Changing a minibinder against a Kiloniella VOC family protein

The target is a VOC family protein from Kiloniella, possibly a single domain of it: MLEIDHLFVFVAPPKEGDTPAEAILLQEAGFVESYRRNHPGQGTTNICYCFDNAYLELLWVNDIADITSPVTRGTKLFERSQWQETNTSPFGIALRPEIPFETWDYRPSFLPTGMSIPITKTSIDAHQPFIFTSPGGQRPDHWREPKSLQQKAPIGAHTISSVSLDIPRGSPQNNDLGTLEKQGLLHLNKGSNAHKMILSLADKNGQVTHHLNLPNCRVTEAL

The starting binder is: MSKYKEFVLAITQDKATGKYSVFLGVKNDDGTSKLKMANPPEDTFDELLEYLPDYIEDFLEAQR

Folding the sequences together gives this model.
């Protein structure tokens, strides 16, 4: 069964230190950083926040030469990082185990030789979300060290129970997103002029307790 | 058609942070590989070696 493995959002690089403003907002709202990973040769780095079923990745540019390099250029990741000025999509959607869409193979230099990341052909348009696969992936609560437990202690959120995605009015039809909606993985809205994503966060009983608004990383309590 | 299934295990180190990443995959007959990057990255090689059997077990279970 197709599942969301993780979601990313491009944020601005930190002006000082190693922590972007959005991560500070999440910390103030009670989120706990699970881990960080560099993407050498892609020109990005991240902070990840794990829940039982999926994780959120804050992603930012840390090397402009790498993200604009010939290896990375075809992904449009640099264009997506400029979303505040260009209204490109800042969002990525990683799926497991495999995606049923047409793909091309992205071979960033941080991957071992012969390995690749399948990226949907609809992702060639930087105004669409970046849809790719995480084959053989496991839920964060099934990892050797379940990082999802960190969110349970301070905020009480266990799962990302639903994803709502706003696409600017007039955007071309994206059949891959339509398929994800039909399978119940996300809800699509076209009533906005901006790219937005809302994560509904549920407790251990499946009750939604918080909403996380992206790209601005504003957390609100549900009733 | 190959008479065997080929698994790939690769370990990389980020030169800037010193952290290790483990990659697991199954090689297809056309030479492409399904890829899983194990999460999270490991701080030391000794920790990686201690946890490597669990990473392999998790990968094999996900293939079923």
């Amino acid at each position: 069964m197709l599942e969301i493995d993780h979601l990313f959002v491009f944020v601005a690089p930190p002006k000082e230190g190693d922590t972007p403003a959005e991560a500070i907002l999440l910390q103030e709202a009670g989120f706990v950083e699970s881990y960080r990973r560099n993407h050498p040769g892609q020109g990005t780095t991240n902070i990840c926040y794990c829940f039982d079923n999926a994780y959120l990745e804050l992603l930012w540019v840390n090397d402009i030469a790498d993200i604009t390099s010939p290896v990375t250029r075809g992904t449009k990741l640099f264009e997506r990082s400029q979303w505040q000025e260009t209204n490109t999509s800042p969002f990525g959607i990683a799926l497991r185990p495999e995606i049923p869409f047409e793909t091309w193979d992205y071979r960033p230099s941080f991957l071992p030789t012969g390995m690749s990341i399948p990226i949907t052909k609809t992702s060639i348009d930087a105004h669409q979300p970046f849809i790719f696969t995480s084959p053989g992936g496991q839920r964060p609560d099934h990892w050797r060290e379940p990082k999802s437990l960190q969110q349970k202690a301070p905020i009480g959120a266990h799962t990302i129970s639903s994803v709502s995605l706003d696409i600017p009015r007039g955007s071309p039809q994206n059949n891959d997103l339509g398929t994800l909606e039909k399978q119940g993985l996300l809800h699509l809205n076209k009533g906005s002029n901006a790219h937005k994503m809302i994560l509904s966060l549920a407790d251990k009983n499946g009750q939604v307790t918080h909403h996380l608004n992206l790209p601005n990383c504003r957390v609100t309590e549900a009733l | 058609m190959s008479k065997y299934k080929e698994f790939v295990l690769a370990i990389t180190q980020d030169k800037a942070t010193g952290k290790y990443s483990v990659f697991l995959g199954v090689k297809n007959d056309d030479g492409t590989s399904k890829l899983k990057m194990a999460n999270p990255p490991e701080d030391t090689f000794d920790e990686l070696l201690e946890y490597l059997p669990d990473y392999i077990e998790d990968f094999l279970e996900a293939q079923r």

Every structure and binding effect described here is predicted by computation, and none is measured.

Does mutating the binder's serine 21 to aspartate sacrifice binding strength? No, predicted strength improves. Ser21, on the second strand, only grazes the target's Arg37, whereas aspartate forms a salt bridge with it. Pairing opposite charges is the likely source of the gain, although contacts along the binder's third strand also rearrange. This variant becomes the running best.

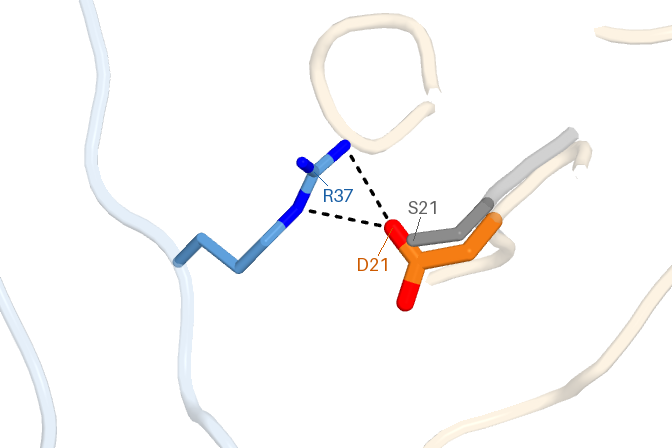
Serine 21 to aspartate beside the target's Arg37, with the old side chain gray, the new one orange and target residues blue. Throughout, dashed lines are the polar contacts of just the one model drawn; the description keeps to bonds found in a majority of the models.

Is it true, as a colleague thinks, that the methionine 37 to asparagine variant binds more poorly than the running best? Yes, the prediction sides with the colleague. The binder's Met37, on the third strand, rests against the target's Gly136, while asparagine finds no lasting partner. A backbone hydrogen bond from binder Leu35 to target Ser116 also disappears. The shorter, polar side chain probably cannot cover the surface that methionine reaches, so Met37 stays.

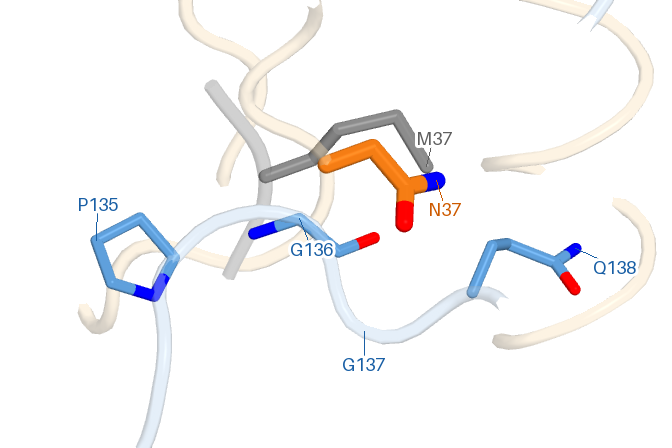
Methionine 37 to asparagine, with the target's Pro135, Gly136, Gly137 and Gln138.

Suppose we need a binder at least as good as the running best. Does the glutamate 42 to tyrosine variant clear that bar? Yes, and it is predicted to surpass it. In the loop after the binder's third strand, Glu42 makes a salt bridge with the target's Lys147 but also sits near the like-charged Glu145. Tyrosine lies against Glu145 and hydrogen bonds to it. Turning a repulsion into a favorable contact appears to be worth more than the lost salt bridge. Tyr42 joins Asp21 in the running best.

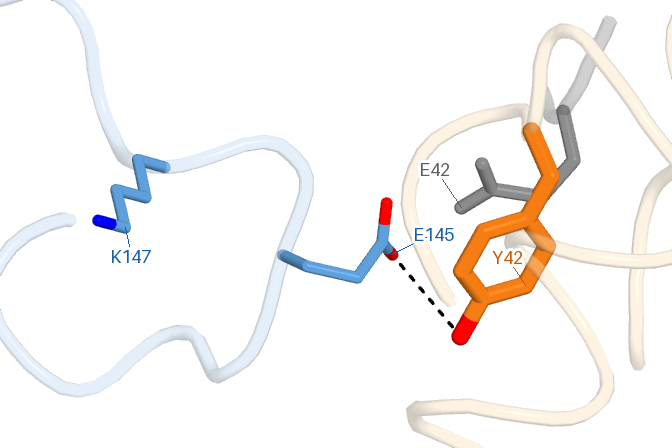
Glutamate 42 to tyrosine, with the target's Glu145 and Lys147.

Does glutamate 57 to lysine disrupt the binder's association with the target? No, the modelled association is promoted. Neither residue at this position in the binder's helix makes steady contact with the target. Elsewhere, binder Lys19 gains a hydrogen bond to the backbone of target Arg36, and binder Leu35 leaves target Leu111. The effect may be indirect, and the contacts do not clearly explain it. Lys57 is carried forward with Asp21 and Tyr42.

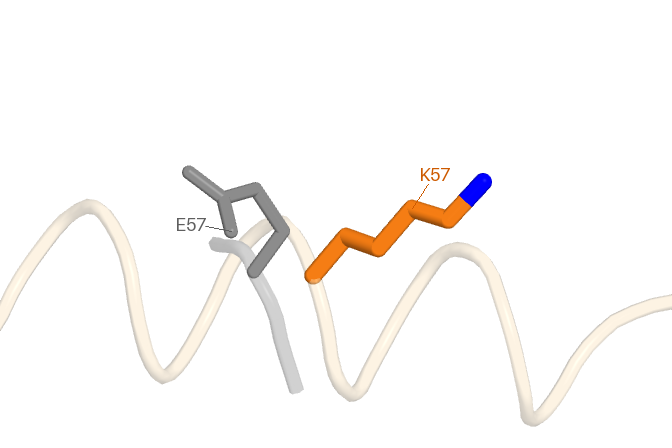
Glutamate 57 to lysine, with no target residue near enough to draw.

Is aspartate 21 to isoleucine an upgrade over the running best? No, it is a predicted downgrade. The salt bridge with the target's Arg37 gives way to a glancing touch. Serine also made little contact from this strand position and also fared worse than aspartate, which suggests that the negative charge is what counts here. Asp21 is kept.

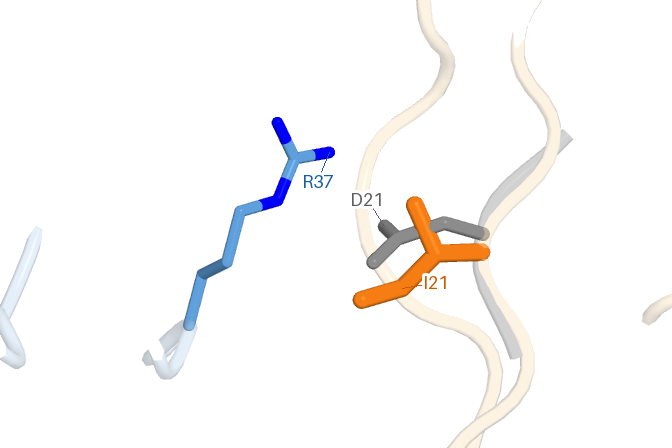
Aspartate 21 to isoleucine, with the target's Arg37.

Does asparagine 39 to aspartate cost binding strength? Yes, and the predicted loss is large. The binder's loop residue Asn39 has a hydrogen bond with the target's Arg37 that involves the backbone. Aspartate forms a salt bridge with that arginine and touches the target's Trp143, but it also comes close to the target's Asp5. Repulsion between the acids plausibly outweighs the new contacts, so a salt bridge has to be judged along with its neighbors. Asn39 remains.

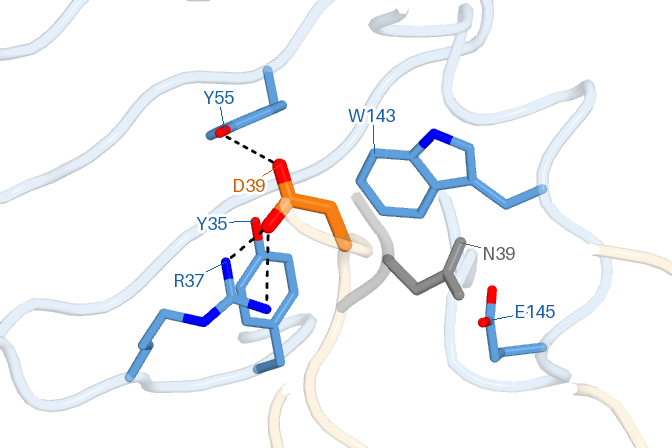
Asparagine 39 to aspartate, with the target's Tyr35, Arg37, Tyr55, Trp143 and Glu145.

A colleague expects the tyrosine 55 to aspartate variant to bind more poorly than the running best. Is that so? Yes, its computed binding is weaker. From the binder's helix, Tyr55 lies against the target's Arg144 and Glu145, hydrogen bonding to the backbone of the former and also to the latter. Aspartate merely brushes Arg144, and binder Tyr42 loses its hydrogen bond to Glu145 as well. A small acid is probably a poor substitute for a ring so near a target glutamate. The mutation is dropped.

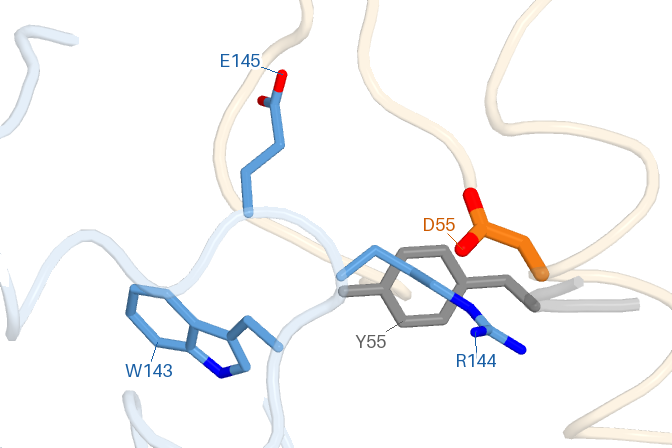
Tyrosine 55 to aspartate, with the target's Trp143, Arg144 and Glu145.

Does the glutamate 47 to phenylalanine variant at least match the running best? No, it is predicted to fall short. Glu47, in the binder's helix, only just reaches the target's Lys147, and phenylalanine makes no stable contact. Binder Tyr55 also loses its hold on target Glu145. Even a loose attraction between glutamate and lysine may be useful, though so faint a contact is thin evidence. Glu47 stays.

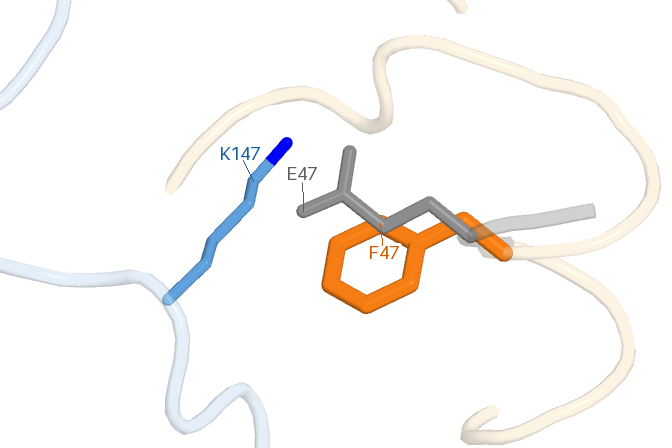
Glutamate 47 to phenylalanine, with the target's Lys147.

Does proline 40 to glycine disturb association with the target? No, predicted association is about the same. In the binder's loop, Pro40 nestles among the target's Tyr35, Trp143, Glu145 and Lys147. Glycine gives up all of this but makes a backbone hydrogen bond with target Arg37, as binder Asn39 loses its own. A more flexible loop may settle in a different but comparable way. With no gain, the running best keeps Pro40.

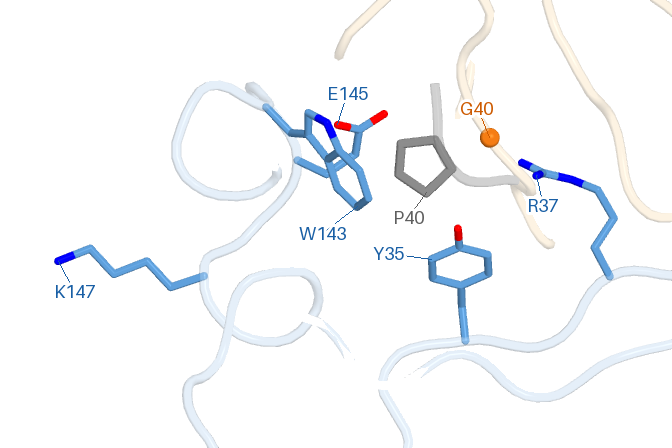
Proline 40 to glycine, with the target's Tyr35, Arg37, Trp143, Glu145 and Lys147.

Is tyrosine 55 to phenylalanine an upgrade for binding? No, the prediction makes it a sideways move. Without the hydroxyl, this helix residue no longer holds steadily to the target's Arg144 or Glu145, while binder Leu35 and Lys36 gain contacts with target Gly136. Tyrosine's hydrogen bonds therefore seem dispensable. The earlier loss with aspartate more likely reflects the added charge or the missing ring. Tyr55 is retained.

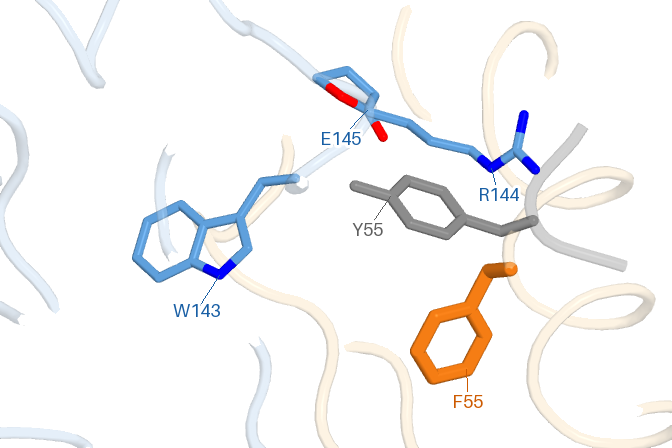
Tyrosine 55 to phenylalanine, with the target's Trp143, Arg144 and Glu145.

Does glutamate 47 to proline give up binding strength? Yes, predicted strength drops. Like phenylalanine, proline loses the light touch on the target's Lys147 and makes no steady contact in its place. Proline can also strain a helix because it lacks a backbone amide hydrogen, but the loss of the acid is what both mutations share. The running best is unchanged.

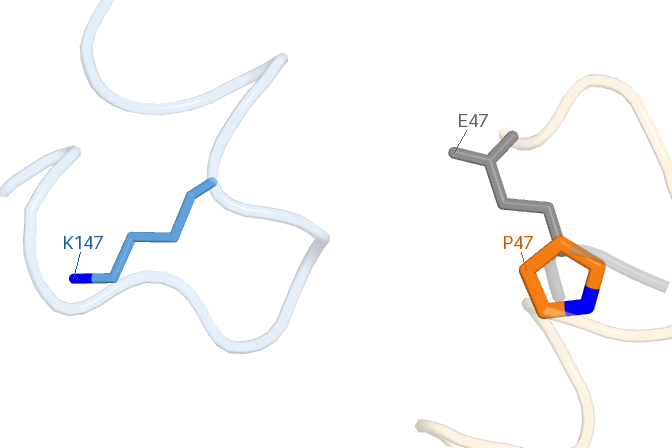
Glutamate 47 to proline, with the target's Lys147.

Would a colleague be correct to say that the aspartate 14 to serine variant binds more poorly than the running best? Yes, according to the prediction. Asp14, on the binder's first strand, sits against the target's Asn38 and hydrogen bonds to it. Serine keeps neither interaction, and binder Lys19 lets go of target Arg36. Serine can form hydrogen bonds too, but it is probably too short to do so here. Asp14 stays.

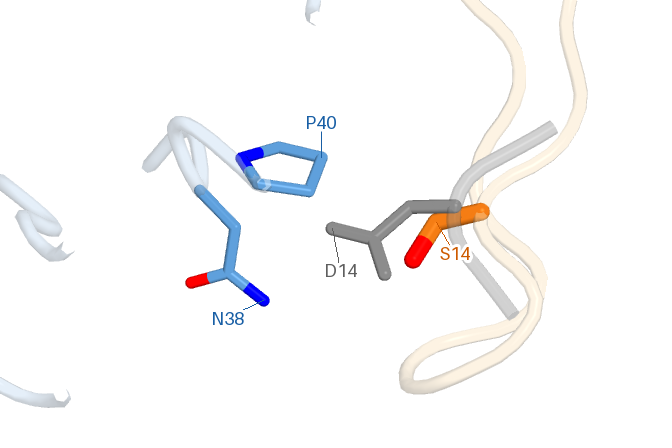
Aspartate 14 to serine, with the target's Asn38 and Pro40.

If the running best sets the bar, does the proline 41 to leucine variant clear it? No, its modelled binding falls short. The binder's Pro41 lies against both Tyr35 and Arg37 of the target, and leucine retains only Arg37. The hydrogen bond from binder Lys19 to target Arg36 goes too. Proline's compact ring likely fits the tyrosine better and helps hold the loop in shape, so it is kept.

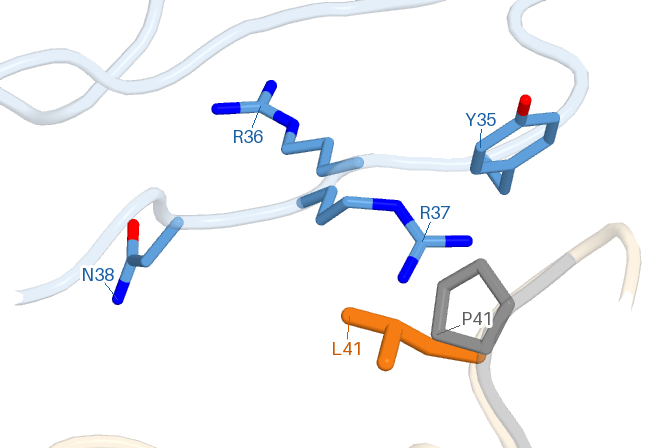
Proline 41 to leucine, with the target's Tyr35, Arg36, Arg37 and Asn38.

Does glutamate 47 to isoleucine disrupt association with the target? Yes, the computed association is weaker. Isoleucine has no steady target partner, and the slight contact with the target's Lys147 is lost again. An aromatic ring, a proline and a branched aliphatic side chain have now all done worse at this helix position. That pattern points to the value of a polar, perhaps specifically acidic, residue, and Glu47 remains.

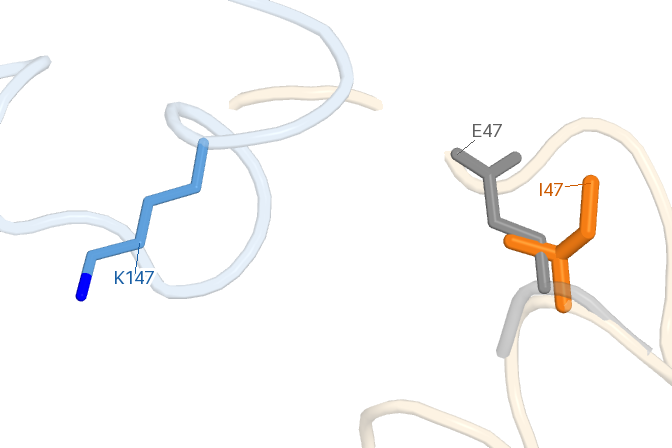
Glutamate 47 to isoleucine, with the target's Lys147.

Is phenylalanine 23 to methionine a step up from the running best? No, it is predicted to be a sideways move. On the binder's second strand, Phe23 meets a hydrophobic patch formed by the target's Leu111, Pro112 and Met115. Methionine keeps Leu111 and Pro112 and trades Met115 for Phe110, while binder Leu35 also comes to touch Leu111. The patch apparently does not need an aromatic ring. Phe23 is left in place.

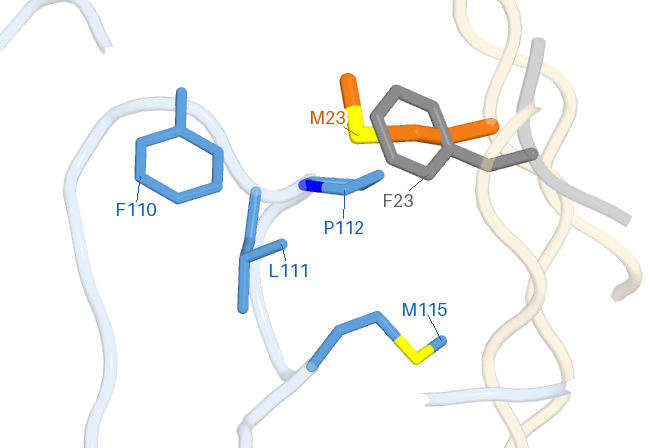
Phenylalanine 23 to methionine, with the target's Phe110, Leu111, Pro112 and Met115.

Does lysine 19 to glycine sacrifice binding strength? Yes, binding is expected to weaken. Lys19 reaches from the binder's second strand to hydrogen bond with the backbone of the target's Arg36, and glycine makes no lasting contact. That bond is unlikely to be the whole explanation, since other variants lose it without a penalty. Glycine may also loosen the strand. Lys19 is kept.

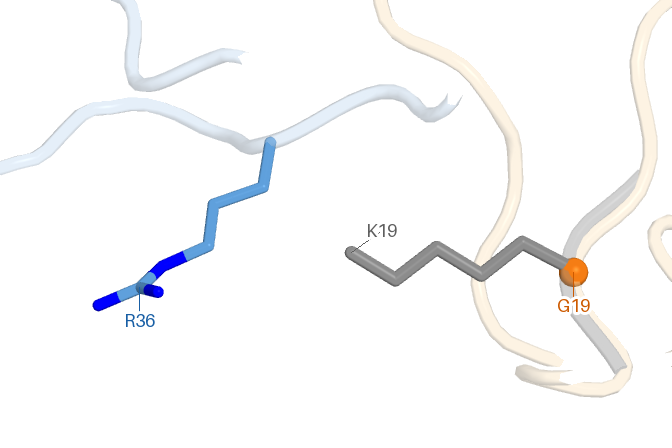
Lysine 19 to glycine, with the target's Arg36.

Is it true, as a colleague suspects, that the phenylalanine 23 to threonine variant binds more poorly than the running best? No, predicted binding is comparable. The smaller threonine touches only the target's Pro112, giving up Leu111 and Met115. As in the methionine variant, binder Leu35 meets Leu111, and both Leu35 and Lys36 hydrogen bond to the backbone of target Gly136. These shifts may compensate, making the position fairly forgiving. The running best still keeps Phe23.

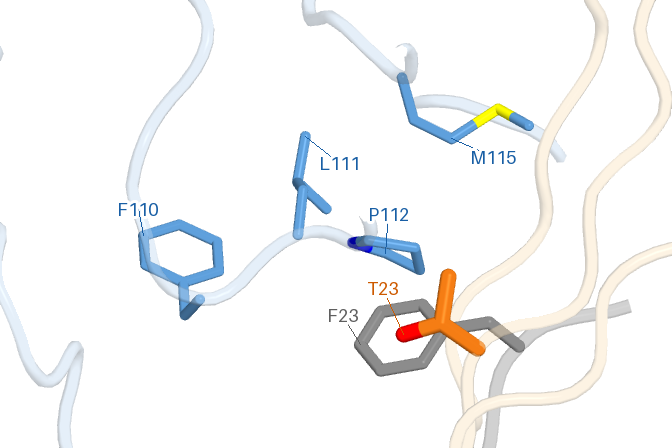
Phenylalanine 23 to threonine, with the target's Phe110, Leu111, Pro112 and Met115.

The best design overall combines serine 21 to aspartate, glutamate 42 to tyrosine and glutamate 57 to lysine. It is predicted to bind far better than the starting binder, with a confidently modelled interface.

Its sequence is: MSKYKEFVLAITQDKATGKYDVFLGVKNDDGTSKLKMANPPYDTFDELLEYLPDYIKDFLEAQR

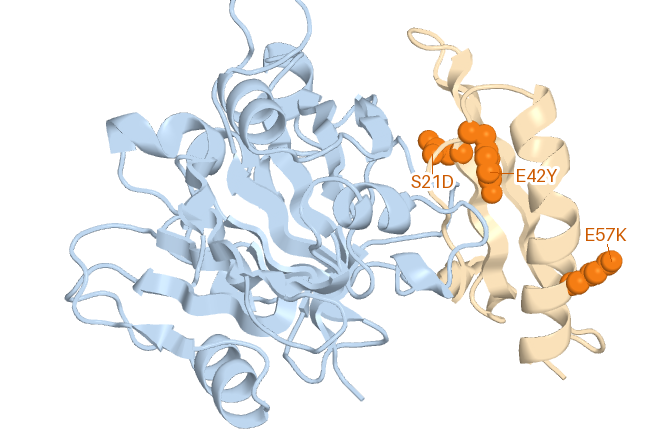
The final complex, with the target pale blue, the binder pale orange and the side chains that differ from the start as orange spheres.

The predictions favor a binder that meets the target's strand from Tyr35 to Asn38 with well-placed polar groups and a close-fitting loop. That means aspartate at binder position 21 for Arg37, aspartate at 14 for Asn38, lysine at 19 for the Arg36 backbone, and proline at 41 against Tyr35. Binder position 39 does better with neutral asparagine, likely because an acid there approaches the target's Asp5.

Around the target's Arg144, Glu145 and Lys147, the predictions favor tyrosine at binder position 42, an aromatic residue at 55 and glutamate at 47. The binder's Asp54 and Asp58 form salt bridges with Arg144 and its Tyr51 lies alongside, though none of these was varied. The target's hydrophobic patch from Leu111 to Met115 is covered by binder Val8, Ala10, Phe23 and Leu35, with latitude at 23. Methionine is preferred to asparagine at binder position 37, and lysine to glutamate at 57, the latter for no clear reason in the contacts.

The changes to avoid are an acid at binder position 39 above all, acids near the target's Glu145, nonpolar replacements for the binder's Asp21 and Glu47, and shortening its Asp14, Lys19 or Met37.